The target is a DUF7674 domain-containing protein from Paenibacillus: MKYNELSKIFVNEFPQFRLNLIEHEALYEEVLNHVFFGDLNDYLIRLLRKNIETELLIRLFEFYERMELKGDTSVKEVLSCTILERLGDEKEILEIAYRYMGKTTRKASDNIERVWGRL

The starting binder is an antibody Fv: VH: QVQLVQSGAEVKKPGSSVKVSCKASGYTFTNSNINWVRQAPGQGLEYLGIIFQGSGVTNYNEKFKGRVTITADKSTSTAYMELSSLRSEDTAVYYCARSGGYGGFGSGEDVVWGQGTMVTVSS VL: DVVMTQSPLSLPVTLGQPASISCRSSQSLLFNGGFYLLYWFQQRPGQSPRRLIYQVSNRASGVPDRFSGSGSGTDFTLKISRVEAEDVGVYYCMQSVQLPGTFGQGTKLEIK

A model of the two together, with the target as the first chain:
């Protein structure tokens, strides 16, 4: 899984976000993965808070697990610095997210929380 | 309370243009999009296009590309749909619909509809 | 464009009885990862449309549990377990897997 393929792979698996990728490319004339997945995180947080679309949440976190296991260094940075760091900003949301995290994703999240002193 | 209030009914001649407004209230403009759908008398629904309210980015049904323009005014929380070169076949009720911040009608968040705007095209 | 075909176009139903509406697409709506962007809308007489079901089987907020959706591939179904008087109206399926999103022609549900 390469950084320059990340958003295409993601939208192929989650076609509901195809219009959001079209919007992103229209705004930036390229794919800025940290911005794209950062914007997605606002929706993810609302799903977690409301406890809705749980099948989508399961599949999203399965995708995040693959980003950590099979992603290049830049893909892993999108997961850690953009996705997981934002989840840790709100303890209640992070605790809900723990229910969905795969083993490797959870390990990455715990390391971020330790480094930021939020544990 | 999320609401979409549309402009009133219009009667137009063939070849002219119509601009329908859709004023939103009761929600934060960020991460919302407005979809436009029409319904000819006694007919089904037809999708026209979408605007992302925050960015102003649009995506149109190709059938209407070149005749439809969808815009938004953030300062008034109002979206607009303009249809040009009107034909009798464009006689329809035009609806706006707000969907959640990600992906048209695919969001688990509520979808809210305007009341509809009747546009009649006749000579 | 993906053509969405509904059956039946007119559906007279006795109050309290089940109703079933079929929707077929001209091509598979299966996307990578197994999601379907298939929706059901209800339009009561004189009203704006209302989303009933999103992503095949998820009920929208405030939709009674007597409504259910199912299907895969090219074949999808909306079921009403017991029809009530308030269910009168026209029902539309829609896909948005392929752009532009397209609607079925509608099924008019009537009492008796």
């Amino acid at each position: 899984m390469k950084y320059n393929e990340l958003s295409k792979i993601f939208v192929n698996e989650f076609p509901q976000f195809r219009l959001n990728l079209i919007e992103h490319e229209a705004l930036y004339e390229e794919v800025l993965n940290h911005v794209f997945f950062g914007d997605l995180n606002d929706y993810l947080i609302r799903l977690l808070r409301k406890n809705i679309e749980t099948e989508l949440l399961i599949r999203l976190f399965e995708f995040y697990e693959r980003m950590e296991l099979k992603g290049d260094t830049s893909v892993k940075e999108v997961l850690s610095c953009t996705i997981l760091e934002r989840l840790g900003d709100e303890k209640e949301i992070l605790e809900i997210a723990y229910r969905y995290m795969g083993k490797t994703t959870r390990k990455a999240s715990d390391n971020i929380e330790r480094v930021w002193g939020r544990l | 309370q999320v609401q979409l209030v549309q402009s009133g009914a219009e009667v137009k001649k063939p070849g002219s243009s119509v601009k329908v407004s859709c004023k939103a209230s009761g929600y934060t403009f960020t991460n919302s999009n407005i979809n436009w759908v029409r319904q000819a008398p006694g007919q089904g629904l037809e999708y026209l296009g979408i605007i992302f309210q925050g960015s102003g980015v649009t995506n149109y049904n190709e059938k209407f590309k070149g005749r439809v323009t969808i815009t938004a005014d953030k300062s008034t929380s109002t979206a607009y749909m303009e249809l040009s070169s009107l034909r009798s076949e464009d006689t329809a009720v035009y609806y706006c619909a707000r969907s959640g911040g990600y992906g048209g009608f695919g969001s688990g968040e509520d979808v809210v509809w305007g009341q509809g705007t009747m546009v009649t095209v006749s000579s | 464009d993906v053509v969405m075909t509904q059956s039946p176009l007119s559906l007279p139903v006795t109050l309290g009885q089940p109703a079933s509406i079929s929707c077929r697409s001209s091509q598979s709506l299966l996307f990578n990862g197994g999601f379907y962007l298939l929706y059901w809308f209800q339009q009561r007489p004189g009203q704006s449309p209302r989303r009933l079901i999103y992503q095949v089987s998820n009920r929208a907020s405030g939709v009674p549990d007597r409504f259910s959706g199912s299907g895969s591939g090219t074949d999808f179904t909306l079921k009403i377990s017991r029809v009530e008087a308030e269910d009168v109206g026209v029902y539309y399926c829609m896909q948005s897997v392929q752009l532009p999103g397209t609607f079925g022609q509608g099924t008019k549900l009537e009492i008796k």

The site is largely helical. Binder residues carry H: or L: for the heavy or light chain, each numbered sequentially, and target residues have no prefix. CDR-H2 covers L19, E23 and L27. In CDR-H3, H:Y102 lies among F17, N20, D39, L40 and Y43, while H:E109 forms salt bridges with R46 and K50. CDR-L1 meets N12, P15, Q16 and R59, and CDR-L3 meets R18 and L19. All structures and effects on binding described here are computed, not measured.

The edit L:F31I, in CDR-L1, is predicted to be strongly deleterious. The phenylalanine rests against N12 and P15, and with isoleucine the Fv cannot be placed reliably. A branched aliphatic group may be a poor substitute for a flat ring on this surface. The starting sequence remains the working design.

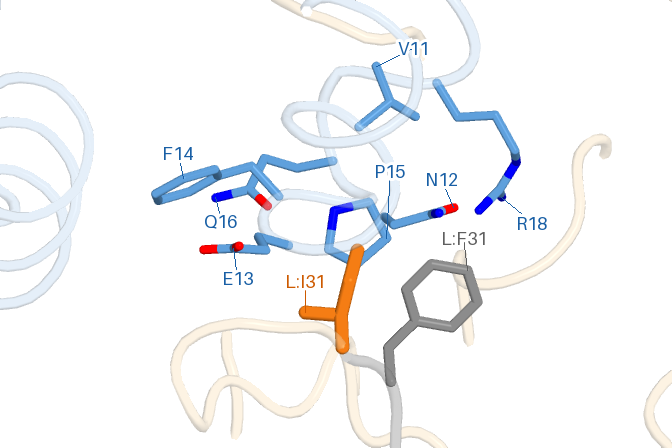
L:F31I overlaid on the earlier pose near N12 and P15, with the old side chain gray, the new one orange and target residues blue. Dashes in these pictures mark polar contacts in a single prediction; a bond that most other predictions lack is treated as absent in the text.

In CDR-H3, H:S107R is also predicted to be strongly deleterious. The serine hydrogen-bonds to Y43, whereas the arginine variant has no dependable pose. Arginine is probably too long for a place that suits a short hydroxyl side chain.

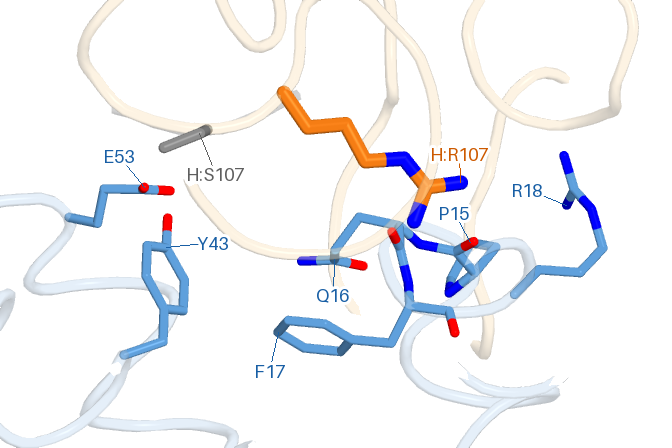
H:S107R superimposed on the earlier pose, with Q16, Y43 and E53.

L:F35L is predicted to be beneficial and enters the working design. At this CDR-L1 position phenylalanine touches P15 and R59, and leucine keeps only R59. The contacts do not explain the gain, though a smaller hydrophobic group may be easier to accommodate.

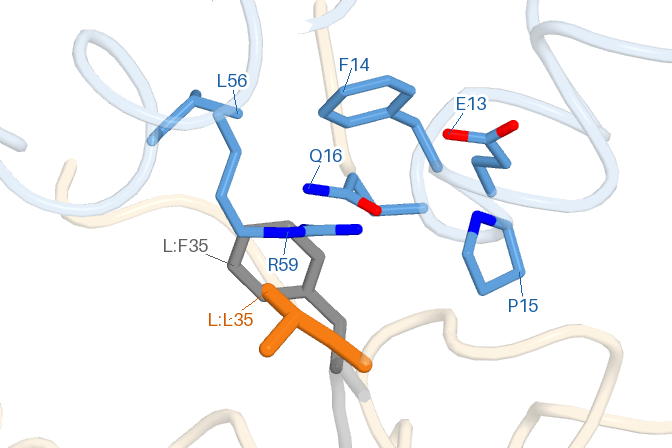
L:F35L beside P15, L56 and R59.

Next door, L:G34L is predicted to be strongly deleterious. The glycine has no persistent contact with the target, yet replacing it leaves the complex poorly defined. The loop may need a backbone conformation that glycine adopts easily, or may lack room for a side chain.

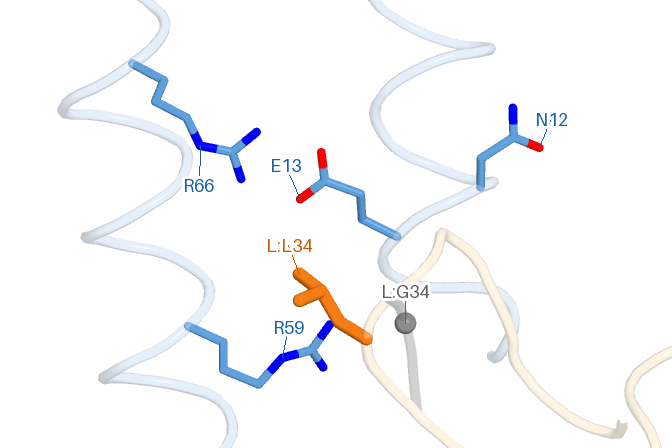
L:G34L laid onto the earlier pose, near N12, E13 and R59.

The CDR-H3 edit H:G108S is predicted to be beneficial and is carried forward. Glycine offers E53 only a backbone hydrogen bond. Serine keeps it, adds a side-chain hydrogen bond and packs against the same glutamate. This apparently outweighs the loss of the bond from H:S107 to Y43 and of the contact between H:F52 and N20.

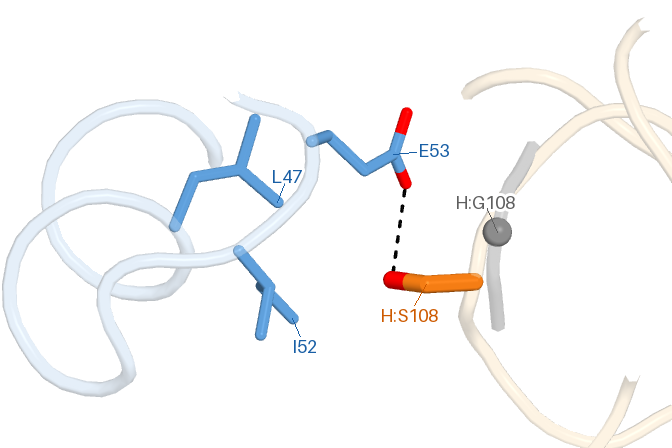
H:G108S with L47, I52 and E53.

For H:G100L, earlier in the same loop, the predicted effect is strongly deleterious. This glycine makes no steady target contact, and the variant yields no trustworthy pose. The cause is plausibly indirect, since leucine could distort the stretch of loop that presents H:Y102.

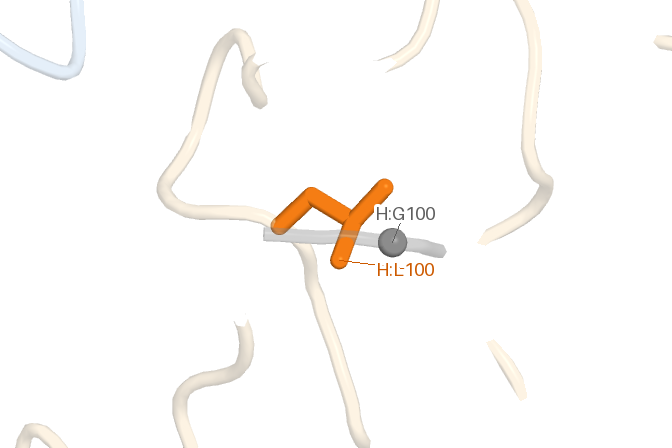
H:G100L, with no target residue near enough to be drawn.

H:S108D is predicted to be neutral, so serine stays. Aspartate retains the backbone bond to E53, forms salt bridges with R46 and K50 and touches I52, while H:E109 gains contact with R46. However, it gives up serine's side-chain bond to E53 and puts a negative charge near that carboxylate. Gains and costs may roughly cancel.

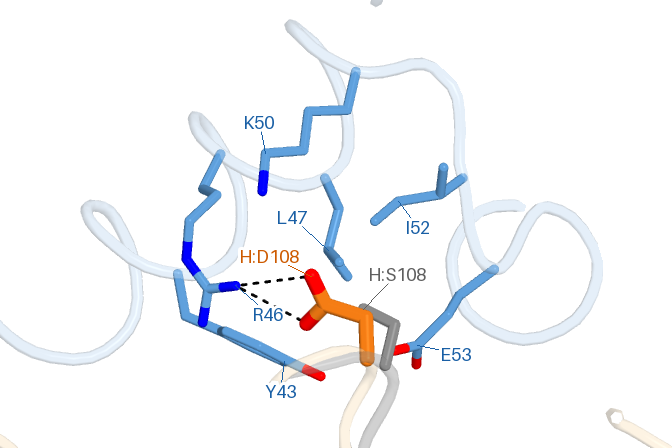
H:S108D among R46, K50, I52 and E53.

The variant H:E109F is predicted to be strongly deleterious. In the working design this CDR-H3 glutamate now only grazes Y43 and R46, so direct contacts hardly explain why the variant lacks a reliable pose. Its negative charge may still matter near the basic R46 and K50.

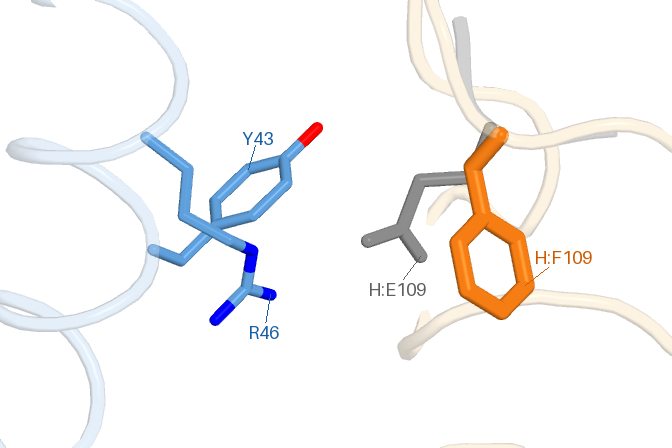
H:E109F overlaid on the earlier pose beside Y43 and R46.

In CDR-H2, H:I50W is predicted to be strongly deleterious. Isoleucine is one of several binder side chains gathered around L19, and with tryptophan no convincing complex emerges. The large indole probably crowds this hydrophobic contact.

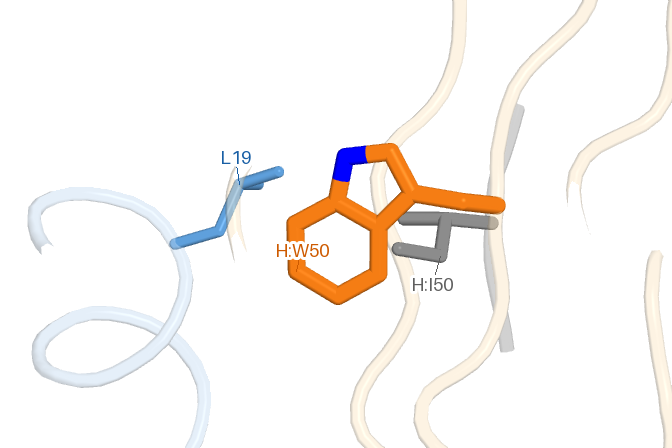
H:I50W superimposed on the earlier pose next to L19.

The prediction for H:S107D is strongly deleterious. Serine at this stage lightly touches Y43 and E53, whereas aspartate brushes P15 and Q16 in a shifted pose. CDR-L1 gains contacts with N12, P15 and R18, but H:N59 leaves L19 and H:S108 loses its hydrogen bonds to E53. Extra bulk, perhaps with repulsion from E53, could drive the shift.

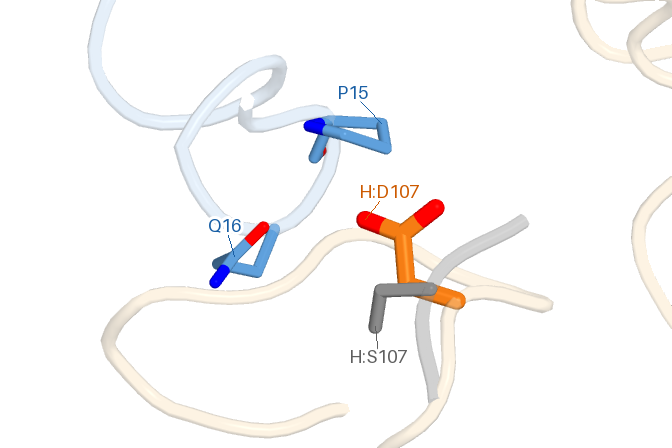
H:S107D near P15 and Q16, with the old binder laid onto the new pose.

L:F31T is predicted to be strongly deleterious. The ring lies against N12 and E13 in the working design, and the threonine variant cannot be positioned with confidence. Polar threonine and nonpolar isoleucine fare alike, which suggests that the broad aromatic face matters more than hydrophobicity alone.

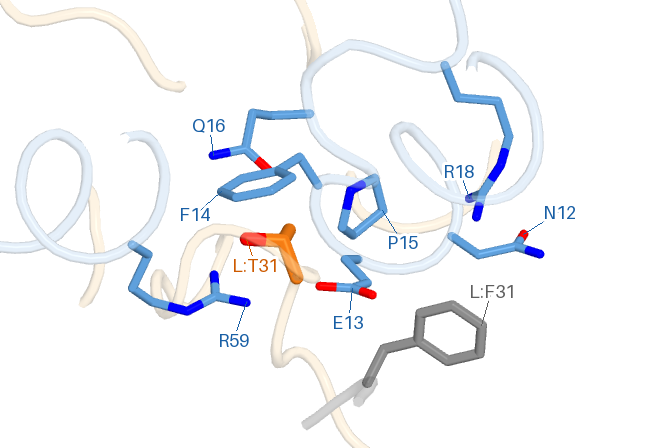
L:F31T placed on the earlier pose, with N12, E13 and P15.

With H:S107F, the predicted effect is strongly deleterious. Serine's light contacts with Y43 and E53 give way to an uncertain pose. Basic, acidic and aromatic replacements all do badly here, so their greater size is the simplest shared explanation.

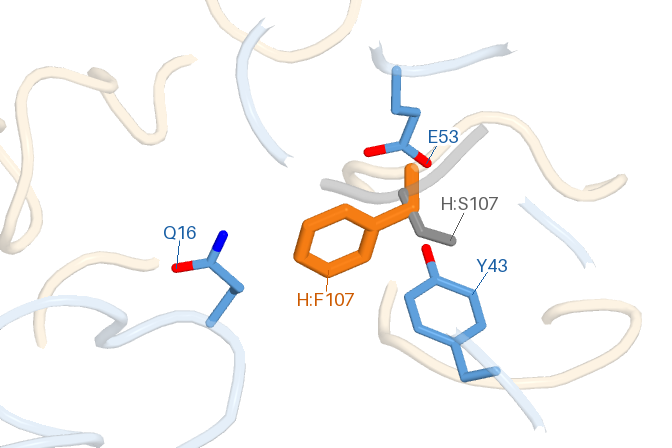
H:S107F overlaid on the earlier pose among Q16, Y43 and E53.

H:E109H is predicted to be strongly deleterious. Glutamate's contacts with Y43 and R46 are marginal, yet the variant has no well-defined binding mode. Histidine, like phenylalanine, removes the negative charge and introduces a ring, and either change could be responsible.

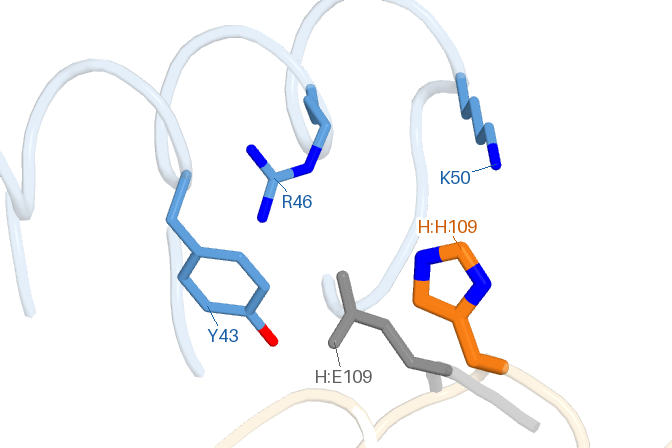
H:E109H set onto the earlier pose near Y43, R46 and K50.

The CDR-L1 edit L:L37A is predicted to be beneficial and joins the working design. Leucine contacts P15 and Q16, while alanine reaches only P15. Elsewhere, hydrogen bonds form between the H:G103 backbone and N20, between H:S107 and Y43, and between the backbones of L:L35 and E13, although H:Y102 loses its bond to the D39 backbone. The smaller side chain may let both chains settle more favorably on the target.

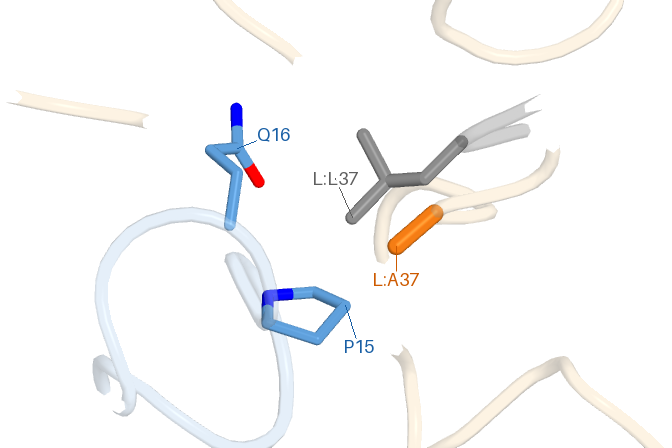
L:L37A beside P15 and Q16.

H:S108E is predicted to be neutral and is not retained. Glutamate makes backbone hydrogen bonds to Y43 and E53, lies against Y43 and I52, and pairs with R46 and K50. H:E109 gains contact with R46, and L:Y54 hydrogen-bonds to E53. Serine's side-chain bond to E53 is lost, as is the bond from H:S107 to Y43. As with aspartate, one polar network seems to replace another of similar worth.

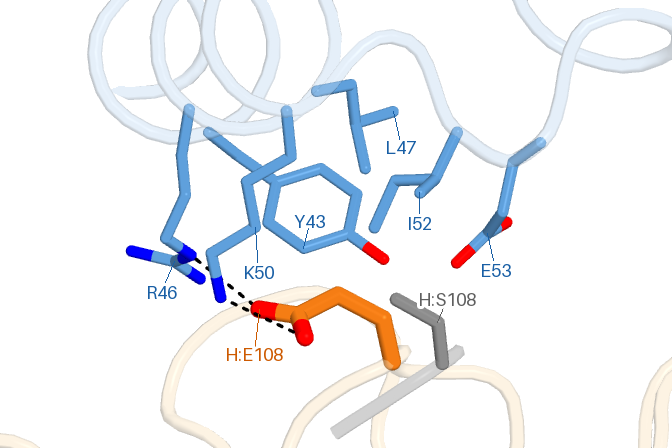
H:S108E with Y43, R46, K50, I52 and E53.

L:L35M is predicted to be beneficial and is kept. Leucine by now sits among F14, E55, L56 and R59, with its backbone bonded to that of E13. Methionine has the same partners, so the contacts alone do not explain the gain. Its flexible, unbranched chain may fit this patch better than branched leucine or the rigid ring of phenylalanine.

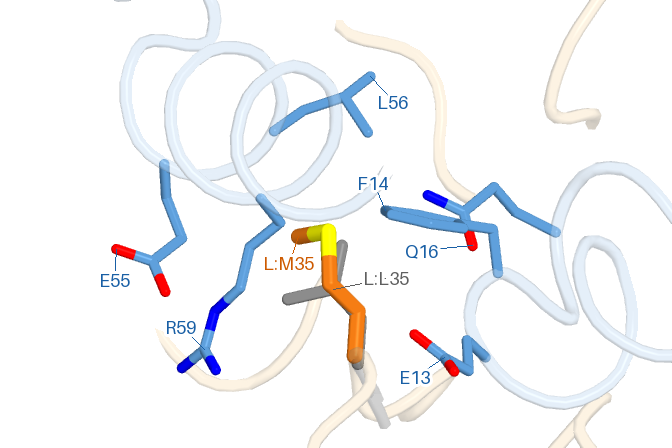
L:L35M among E13, F14, E55, L56 and R59.

The best design of the series combines H:G108S, L:L35M and L:L37A. Its interface is modelled with confidence, and together the edits are predicted to be strongly beneficial relative to the start.

Its sequence is: VH: QVQLVQSGAEVKKPGSSVKVSCKASGYTFTNSNINWVRQAPGQGLEYLGIIFQGSGVTNYNEKFKGRVTITADKSTSTAYMELSSLRSEDTAVYYCARSGGYGGFGSSEDVVWGQGTMVTVSS VL: DVVMTQSPLSLPVTLGQPASISCRSSQSLLFNGGMYALYWFQQRPGQSPRRLIYQVSNRASGVPDRFSGSGSGTDFTLKISRVEAEDVGVYYCMQSVQLPGTFGQGTKLEIK

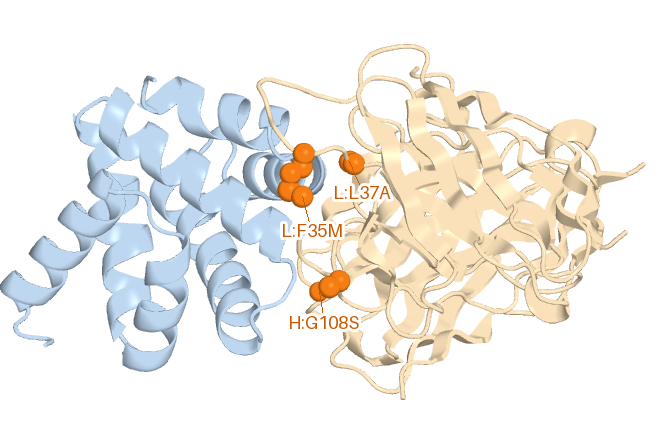
The whole final complex, with the target pale blue, the binder pale orange and the side chains changed by H:G108S, L:L35M and L:L37A as orange spheres.

Against this target, the predictions favor hydrophobic cover over the helices, supported by hydrogen bonds from the backbone and small polar side chains. H:I50, H:F52, H:N59 and L:L99 surround L19, H:V57 covers A26 and L27, and H:S55 bonds to E23. H:Y102 lies among F17, L40 and Y43, while its flanking glycines bond to N20 and the L:V97 backbone bonds to R18. Of these positions only H:50 is varied, so the roles of the others rest on the modelled structure.

The predicted preferences are an aromatic ring at L:31, a flexible hydrophobic chain at L:35, a small residue at L:37, serine at H:107 and glutamate at H:109. At H:108, serine is favored over glycine, and acidic residues do about as well as serine, with no net gain from their salt bridges. The changes to avoid are added bulk at H:50 or H:107, β-branched residues at L:31, rings in place of H:E109, and leucine in place of L:G34 or H:G100, even though neither glycine has a steady contact with the target.